# Designing a nanobody against a DUF721 protein

The target is a DUF721 domain-containing protein from Balneolaceae, possibly just one domain of it: MRFDTPKSLSSVLEEFIEKFPQKRKLKQGMILSAFAEVVGERMASEVEDLHFEGTKLAIKVKHPSWRAEIHANRFSIAKRLNSKVKGDVVSDIIVRS

The starting nanobody is: QVQLQESGGGLVQPGGSLRLSCAASGRTFDILMMSWFRQAPGKEREFVATAFWKSNETFYADSVQGRFTVSRDNAKNTVYLQMNSLKPEDTAVYYCAIIVKDDSGEYSIYWGQGTQVTVSS

Co-folded model of the target and the binder:
């Protein structure tokens, strides 16, 4: 018979994050995973590549109108992404062709 | 909902090598990363290495940098830890951990039961 630990799943996740030496990288990965939720599937489907350059999120989009849309909303997008990980992980968004 | 099975642990002489495997099964739709941790008797669990699932990024604790290599096989939902130049201080139970995004969009962590690695002193 297995004895259950008193820790909740939330407590286990917090313990893991606390022991992870590069918390920023972990949160950056979570942001990449959450991107489509924030910008919507239509905008996300136009993104060719998404990666971090330091603290800046680089978004590669071929279509000029979508690049303009992302750029115009870059601060709102960054704020919403940061709220998903409860941190100031994204400092800026850079839109590239 | 996610099960992890470690294998490959054992007894090895100092300077030897071991390769650990950890296979994930169940609801593994959106894996963020798989990681290795270890816990020696009387010590807290410590980070060893991690592989991100959607990038080529890997990270290592300073104590294992250059000796251990983490790799993954995304088709098998499996992470590996190649441990070379093993030292007595590497003796520990090695745990696999996975972070997945669940159906509700929340991140969850699952842990394996661990596999014992013993490096004779």

The site is largely helical. Binder framework residues Phe37, Phe47 and Trp111 cover target Phe16, Phe20 and Pro21, while the binding loops (CDRs) also reach target Lys25, Leu26, Met30, Ser33 and Glu37. Numbering runs sequentially along each chain, without an antibody scheme.

All structures and binding effects here are computed, so they are plausible guesses rather than measurements. Each variant changes the best binder so far, called the baseline.

1. The change p.Asp30Gln replaces a CDR1 residue that has no stable contact with the target. In silico, the variant's affinity is on par with the baseline. Glutamine finds no partner either, which probably explains the indifference, and Asp30 stays.

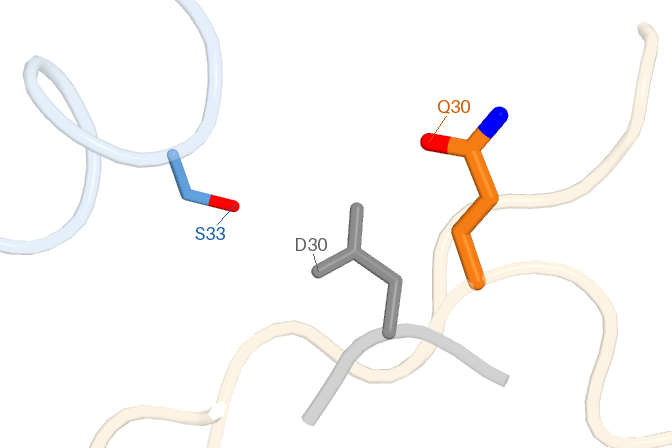
The change p.Asp30Gln near target Ser33, with the old side chain gray, the new one orange and the target blue. These views use one predicted model apiece and draw its polar contacts as dashes; the description keeps to bonds found in a majority of the models.

2. This variant pairs p.Lys54Val in CDR2, where lysine grazes target Ser33, with p.Tyr107Phe in CDR3, where tyrosine rests on target Met30. The pair leaves the nanobody a much stronger predicted binder and enters the baseline. Val54 has no lasting contact, Phe107 lies against target Met30 and Ser33, and other binder residues gain contacts with target Phe20 and Leu26. Shedding the hydroxyl may help the ring settle, but neither change is tested alone.

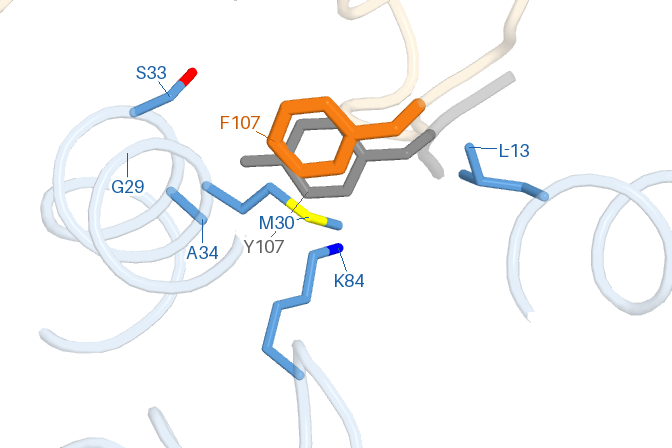
The change p.Tyr107Phe beside target Met30 and Ser33.

3. Here p.Phe52Leu replaces a CDR2 ring touching target Lys25 and Leu26, while p.Phe107Tyr alters the ring on target Met30 and Ser33. Relative to the baseline, they make a poorer predicted binder and are dropped. Leu52 keeps only target Lys25. Tyr107 hydrogen-bonds to target Ser33 and the Met30 backbone, but binder Gly105 loses its backbone bond to target Lys84. The new bonds apparently do not repay the losses.

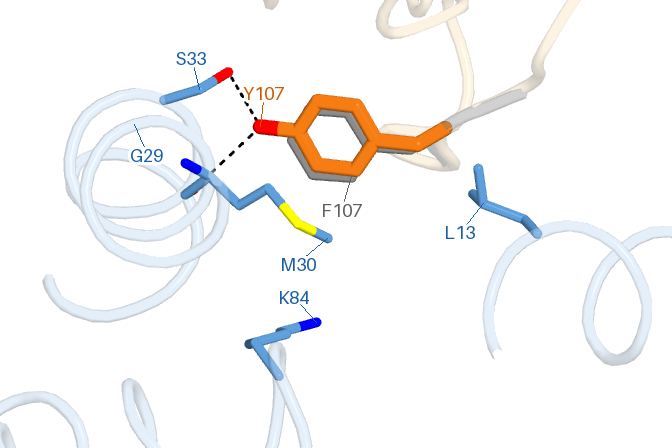
The change p.Phe107Tyr among target Met30, Ser33 and Lys84.

4. A single change, p.Phe52Met, is made at the ring touching target Lys25 and Leu26. The predicted outcome is an improvement, and Met52 is carried forward. It contacts only target Leu26, the neighbor that leucine lost. A flexible, unbranched chain may fit this hydrophobic spot more comfortably.

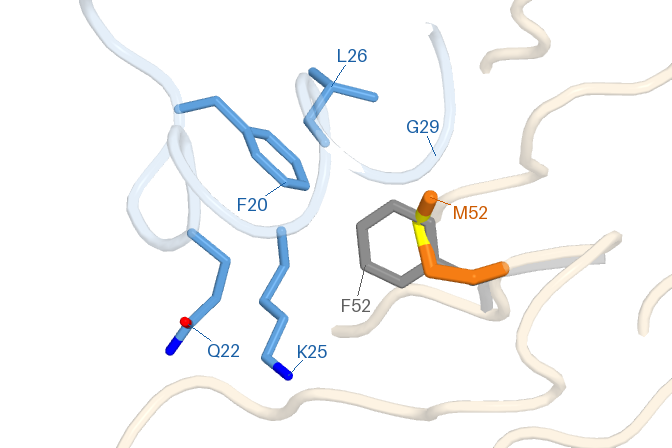
The change p.Phe52Met beside target Lys25 and Leu26.

5. In CDR3, p.Gly105Asp replaces a glycine whose backbone bonds to target Lys84, and p.Ile109Trp an isoleucine against target Leu13 and Phe16. Swap them in and predicted binding ends up far weaker. The nanobody cannot be placed reliably, so its contacts are unknown. Tryptophan may be too large, or the loop may need glycine's flexibility.

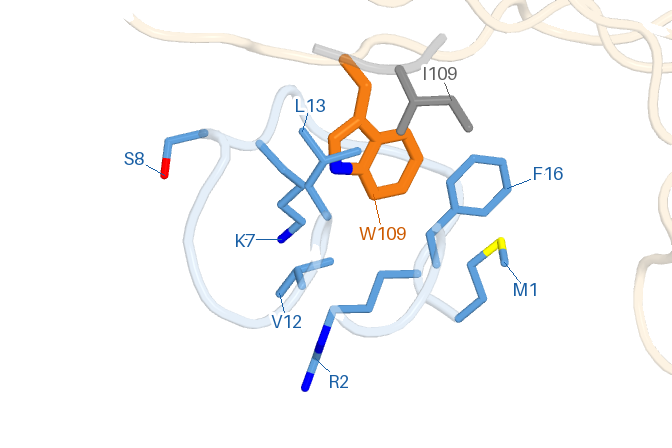
The change p.Ile109Trp near target Val12, Leu13 and Phe16.

6. The changes p.Met52Arg and p.Phe107Leu replace the methionine on target Leu26 and the ring on target Met30 and Ser33. In silico, affinity declines sharply from the baseline, and no trustworthy binding geometry emerges. A charge beside a hydrophobic patch and the loss of a flat ring are both plausible causes.

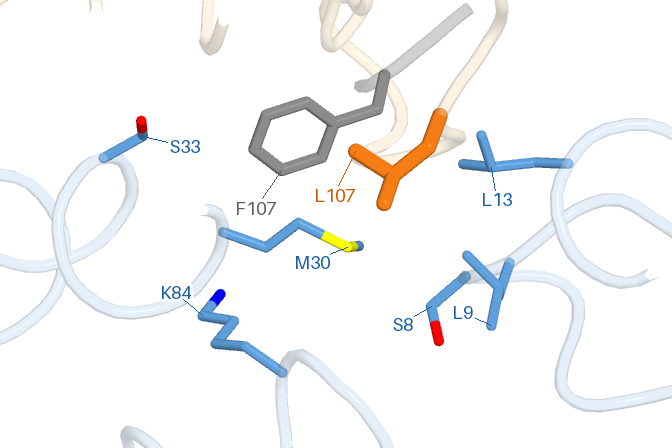
The change p.Phe107Leu near target Leu13, Met30 and Ser33.

7. With p.Lys101Leu, CDR3 gives up a lysine lying against target Ser33. This leaves the nanobody a far weaker binder in the prediction. Leucine only brushes target Ser33 and Ala34. In the starting design, Lys101 forms a salt bridge with target Glu37, so this polar edge may prefer a positive charge.

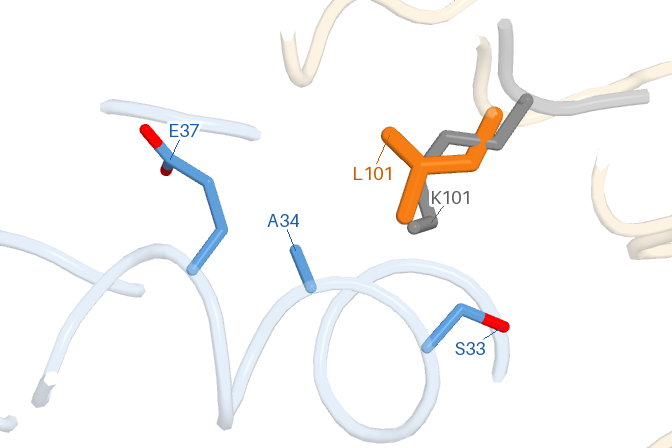
The change p.Lys101Leu beside target Ser33, Ala34 and Glu37.

8. In CDR3, p.Ser104Thr replaces a serine whose backbone bonds to target Lys7, and p.Phe107Tyr alters the ring on target Met30 and Ser33. Relative to the baseline, the pair makes a poorer modelled binder. Thr104 loses the contact, while Tyr107 again hydrogen-bonds to target Ser33 and the Met30 backbone. Those bonds may not offset the cost of stripping water from the hydroxyl, though threonine could contribute.

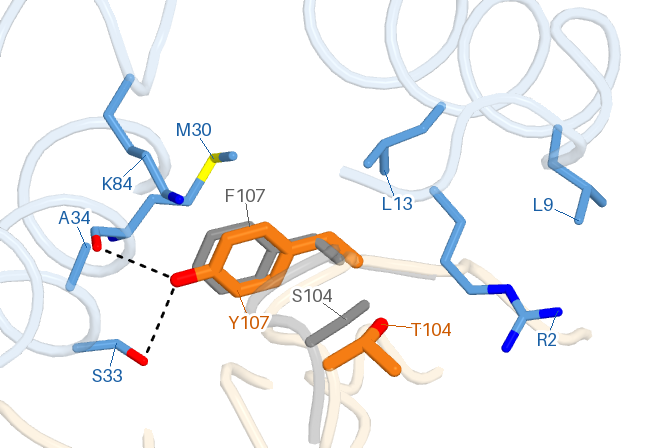
The changes p.Ser104Thr and p.Phe107Tyr with target Arg2, Leu13, Met30 and Ser33.

9. Two changes are made: p.Lys101Leu, at the contact with target Ser33, and p.Ser104Gly, at the backbone bond to target Lys7. The computed outcome is a steep decline. Leu101 meets target Ala34, Gly104 holds nothing steadily, and binder Phe107 loses target Ser33. The lysine change, costly on its own, could account for this.

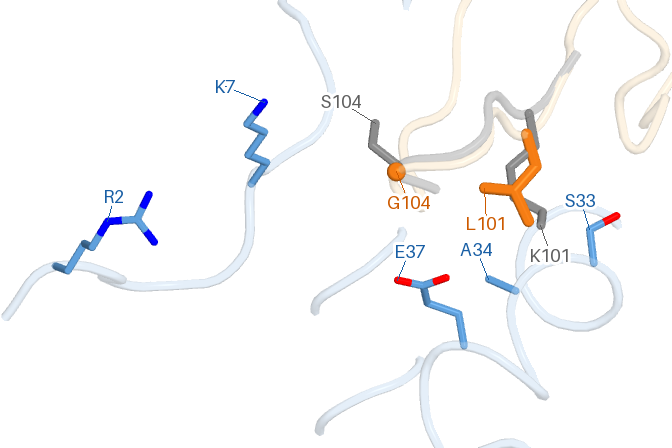
The changes p.Lys101Leu and p.Ser104Gly with target Lys7, Ser33, Ala34 and Glu37.

10. The change p.Ser35Arg replaces a small CDR1 residue that just reaches target Phe20. Swap it in and the nanobody ends up a much weaker predicted binder, with no dependable placement on the target. A long, charged side chain probably fits poorly beside the target's aromatic patch.

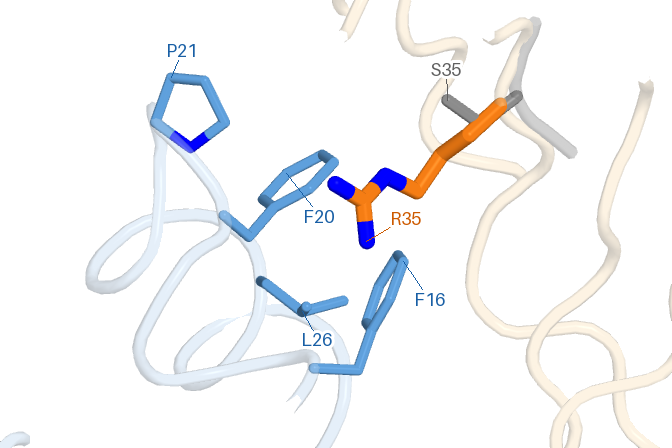
The change p.Ser35Arg with target Phe16, Phe20, Pro21 and Leu26.

11. Now p.Ser104Glu alone replaces the serine bonded through its backbone to target Lys7. In silico, affinity matches the baseline, which keeps Ser104. Glutamate makes no persistent contact, suggesting that this bond is dispensable and that its loss does not explain variants 8 and 9.

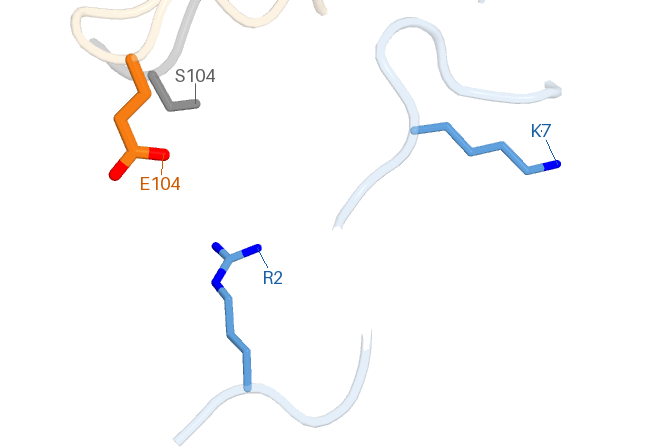
The change p.Ser104Glu near target Arg2 and Lys7.

12. In CDR1, p.Leu32Tyr replaces a leucine nestled against target Leu26, Gly29 and Met30. It leaves the nanobody a weaker predicted binder. Tyrosine hydrogen-bonds to the backbone of target Gly29 and Met30, but both it and binder Met52 lose target Leu26, and binder Phe37 loses target Phe20. The larger ring seems to disturb nearby hydrophobic packing.

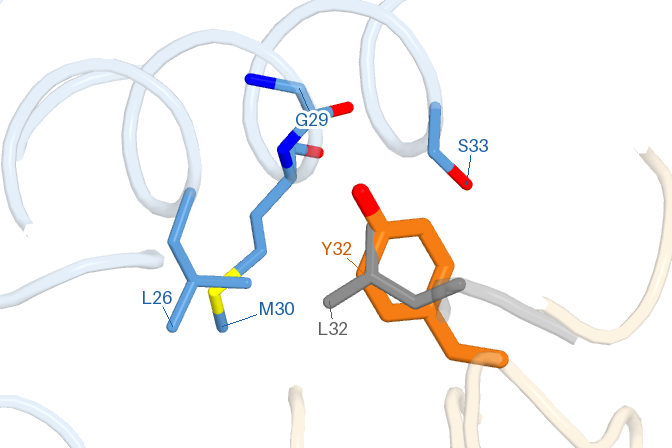
The change p.Leu32Tyr beside target Leu26, Gly29, Met30 and Ser33.

13. This variant combines p.Met33Phe, at a CDR1 methionine touching target Phe16, Phe20 and Leu26, with p.Ser104Gly, at the bond to target Lys7. Relative to the baseline, they make a far poorer predicted binder. Phe33 keeps the same neighbors, but Gly104 disengages and binder Leu32 loses target Leu26 and Gly29. The rigid ring may displace its surroundings, though its effect is not isolated.

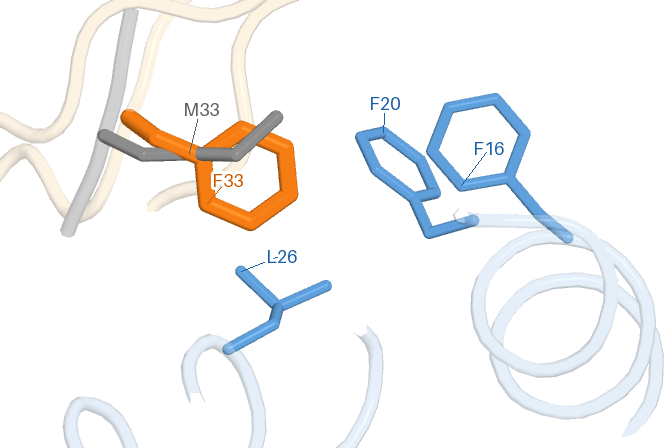
The change p.Met33Phe among target Phe16, Phe20 and Leu26.

14. A change is made in CDR2, p.Ser55Thr, where serine has no regular target contact. The predicted outcome is an improvement, and Thr55 joins the baseline. It only grazes the target's Leu32. The added methyl group may help, but so light a contact does not fully explain the gain.

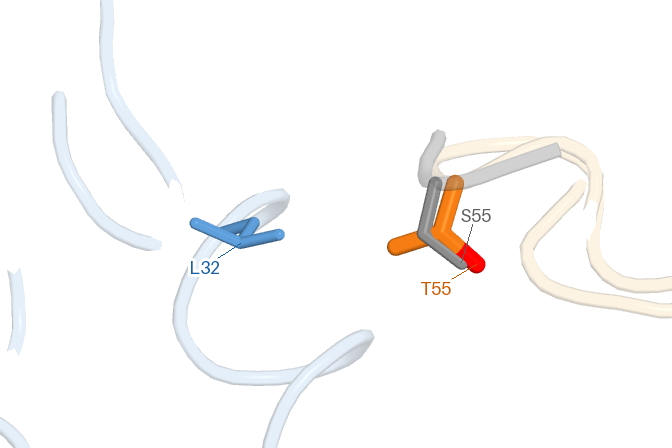
The change p.Ser55Thr near the target's Leu32.

15. Here p.Leu32Ile alters the residue on target Leu26, Gly29 and Met30, and p.Phe107Ala the ring on target Met30 and Ser33. Swap in both and modelled binding ends up far weaker, without a reliable arrangement of the complex. Removing the ring probably leaves a gap, and isoleucine's different branching may add to the cost.

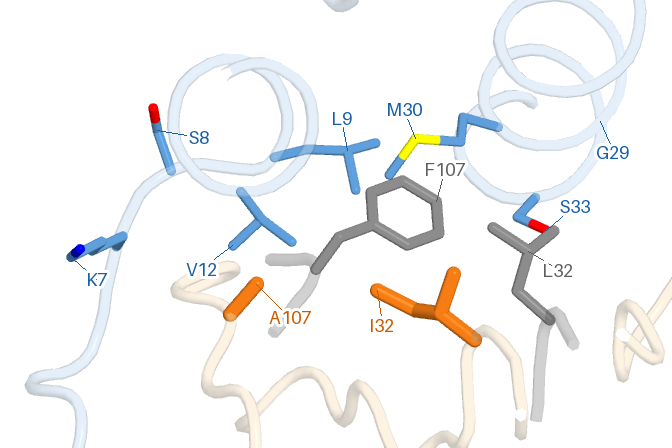
The changes p.Leu32Ile and p.Phe107Ala with target Gly29, Met30 and Ser33.

16. The change p.Met33Phe, at the contact with target Phe16, Phe20 and Leu26, comes with p.Glu57Asp, at a CDR2 salt bridge to target Lys25. In silico, affinity falls far below the baseline. Phe33 retains only target Leu26, Asp57 has no stable partner, and binder Leu32 again loses target Leu26 and Gly29. Either disturbed packing or the broken bridge could be responsible.

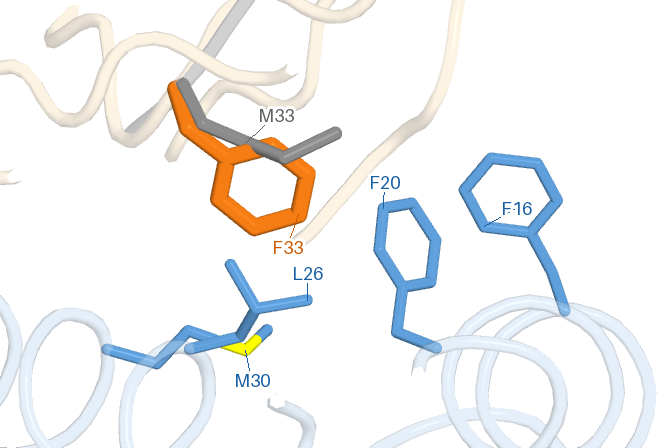
The change p.Met33Phe with target Phe16, Phe20, Leu26 and Met30.

17. On its own, p.Glu57Asp shortens the side chain bridging to target Lys25. It leaves an equally good predicted binder, and Glu57 stays. Aspartate scarcely reaches the lysine, so the salt bridge appears optional. That points to p.Met33Phe as the main cost in variant 16.

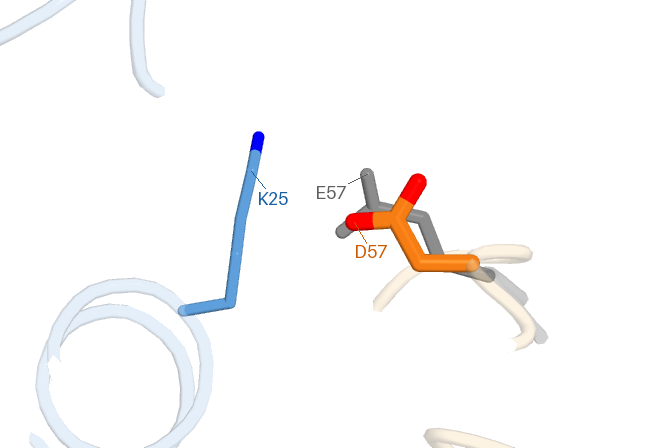
The change p.Glu57Asp beside target Lys25.

18. In CDR3, p.Ile99Leu replaces an isoleucine against target Leu13, Phe16 and Leu26. Relative to the baseline, it makes a poorer binder in the prediction. Leucine keeps target Leu26 but trades the other two for target Met30. Since these side chains are isomers, the position of the branch probably matters.

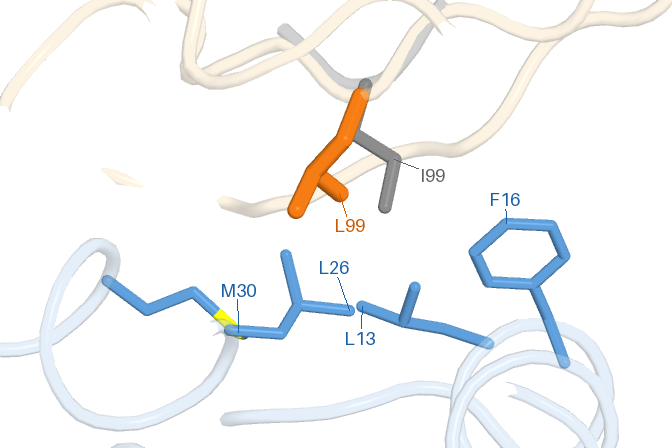
The change p.Ile99Leu among target Leu13, Phe16, Leu26 and Met30.

19. The change p.Thr58Lys is made at a CDR2 position with no consistent target contact. Predicted binding is essentially unchanged, and Thr58 stays. Lysine also engages nothing, which likely explains why its charge is tolerated.

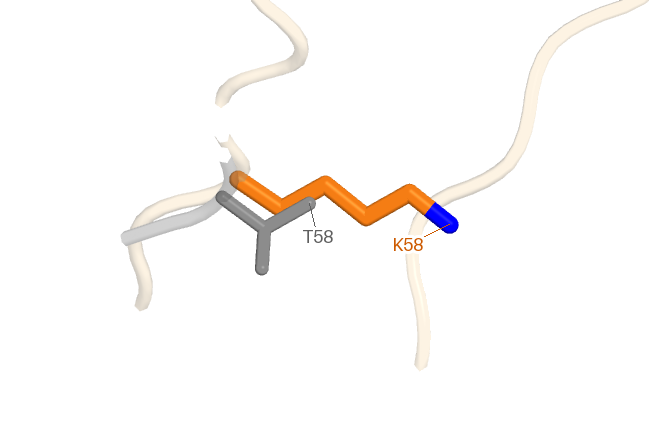
The change p.Thr58Lys, with no target residue close enough to draw.

The best design is variant 14, carrying p.Phe52Met, p.Lys54Val, p.Ser55Thr and p.Tyr107Phe. It is predicted to bind far better than the start, with a confidently modelled interface.

Its sequence is: QVQLQESGGGLVQPGGSLRLSCAASGRTFDILMMSWFRQAPGKEREFVATAMWVTNETFYADSVQGRFTVSRDNAKNTVYLQMNSLKPEDTAVYYCAIIVKDDSGEFSIYWGQGTQVTVSS

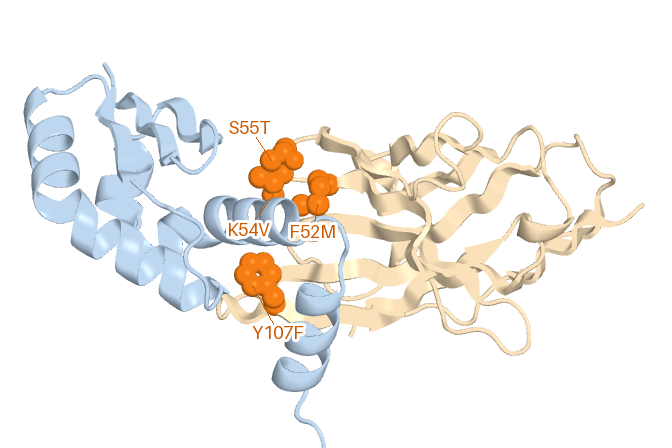
The final complex, with the target pale blue, the binder pale orange and the changed side chains as orange spheres.

The predictions favor a closely fitted hydrophobic surface over target Leu13, Phe16, Phe20, Leu26 and Met30. On the binder, that means the framework aromatics, branched Leu32, Ile99 and Ile109, flexible methionines at 33 and 52, and phenylalanine at 107. At the edges, they favor Lys101 near target Glu37, and Val54 and Thr55 near the target's Leu32, although valine's own contribution is untested. Binder positions 30, 57, 58 and 104 each tolerate the single change tried.

They argue against arginine at binder position 35, larger rings at 32 or 33, and leucine at 99 or 101. Arginine at 52, aspartate at 105, smaller residues at 107 and tryptophan at 109 are suspect, but appear only in paired changes. Overall, the predictions favor preserving hydrophobic fit over adding hydrogen bonds.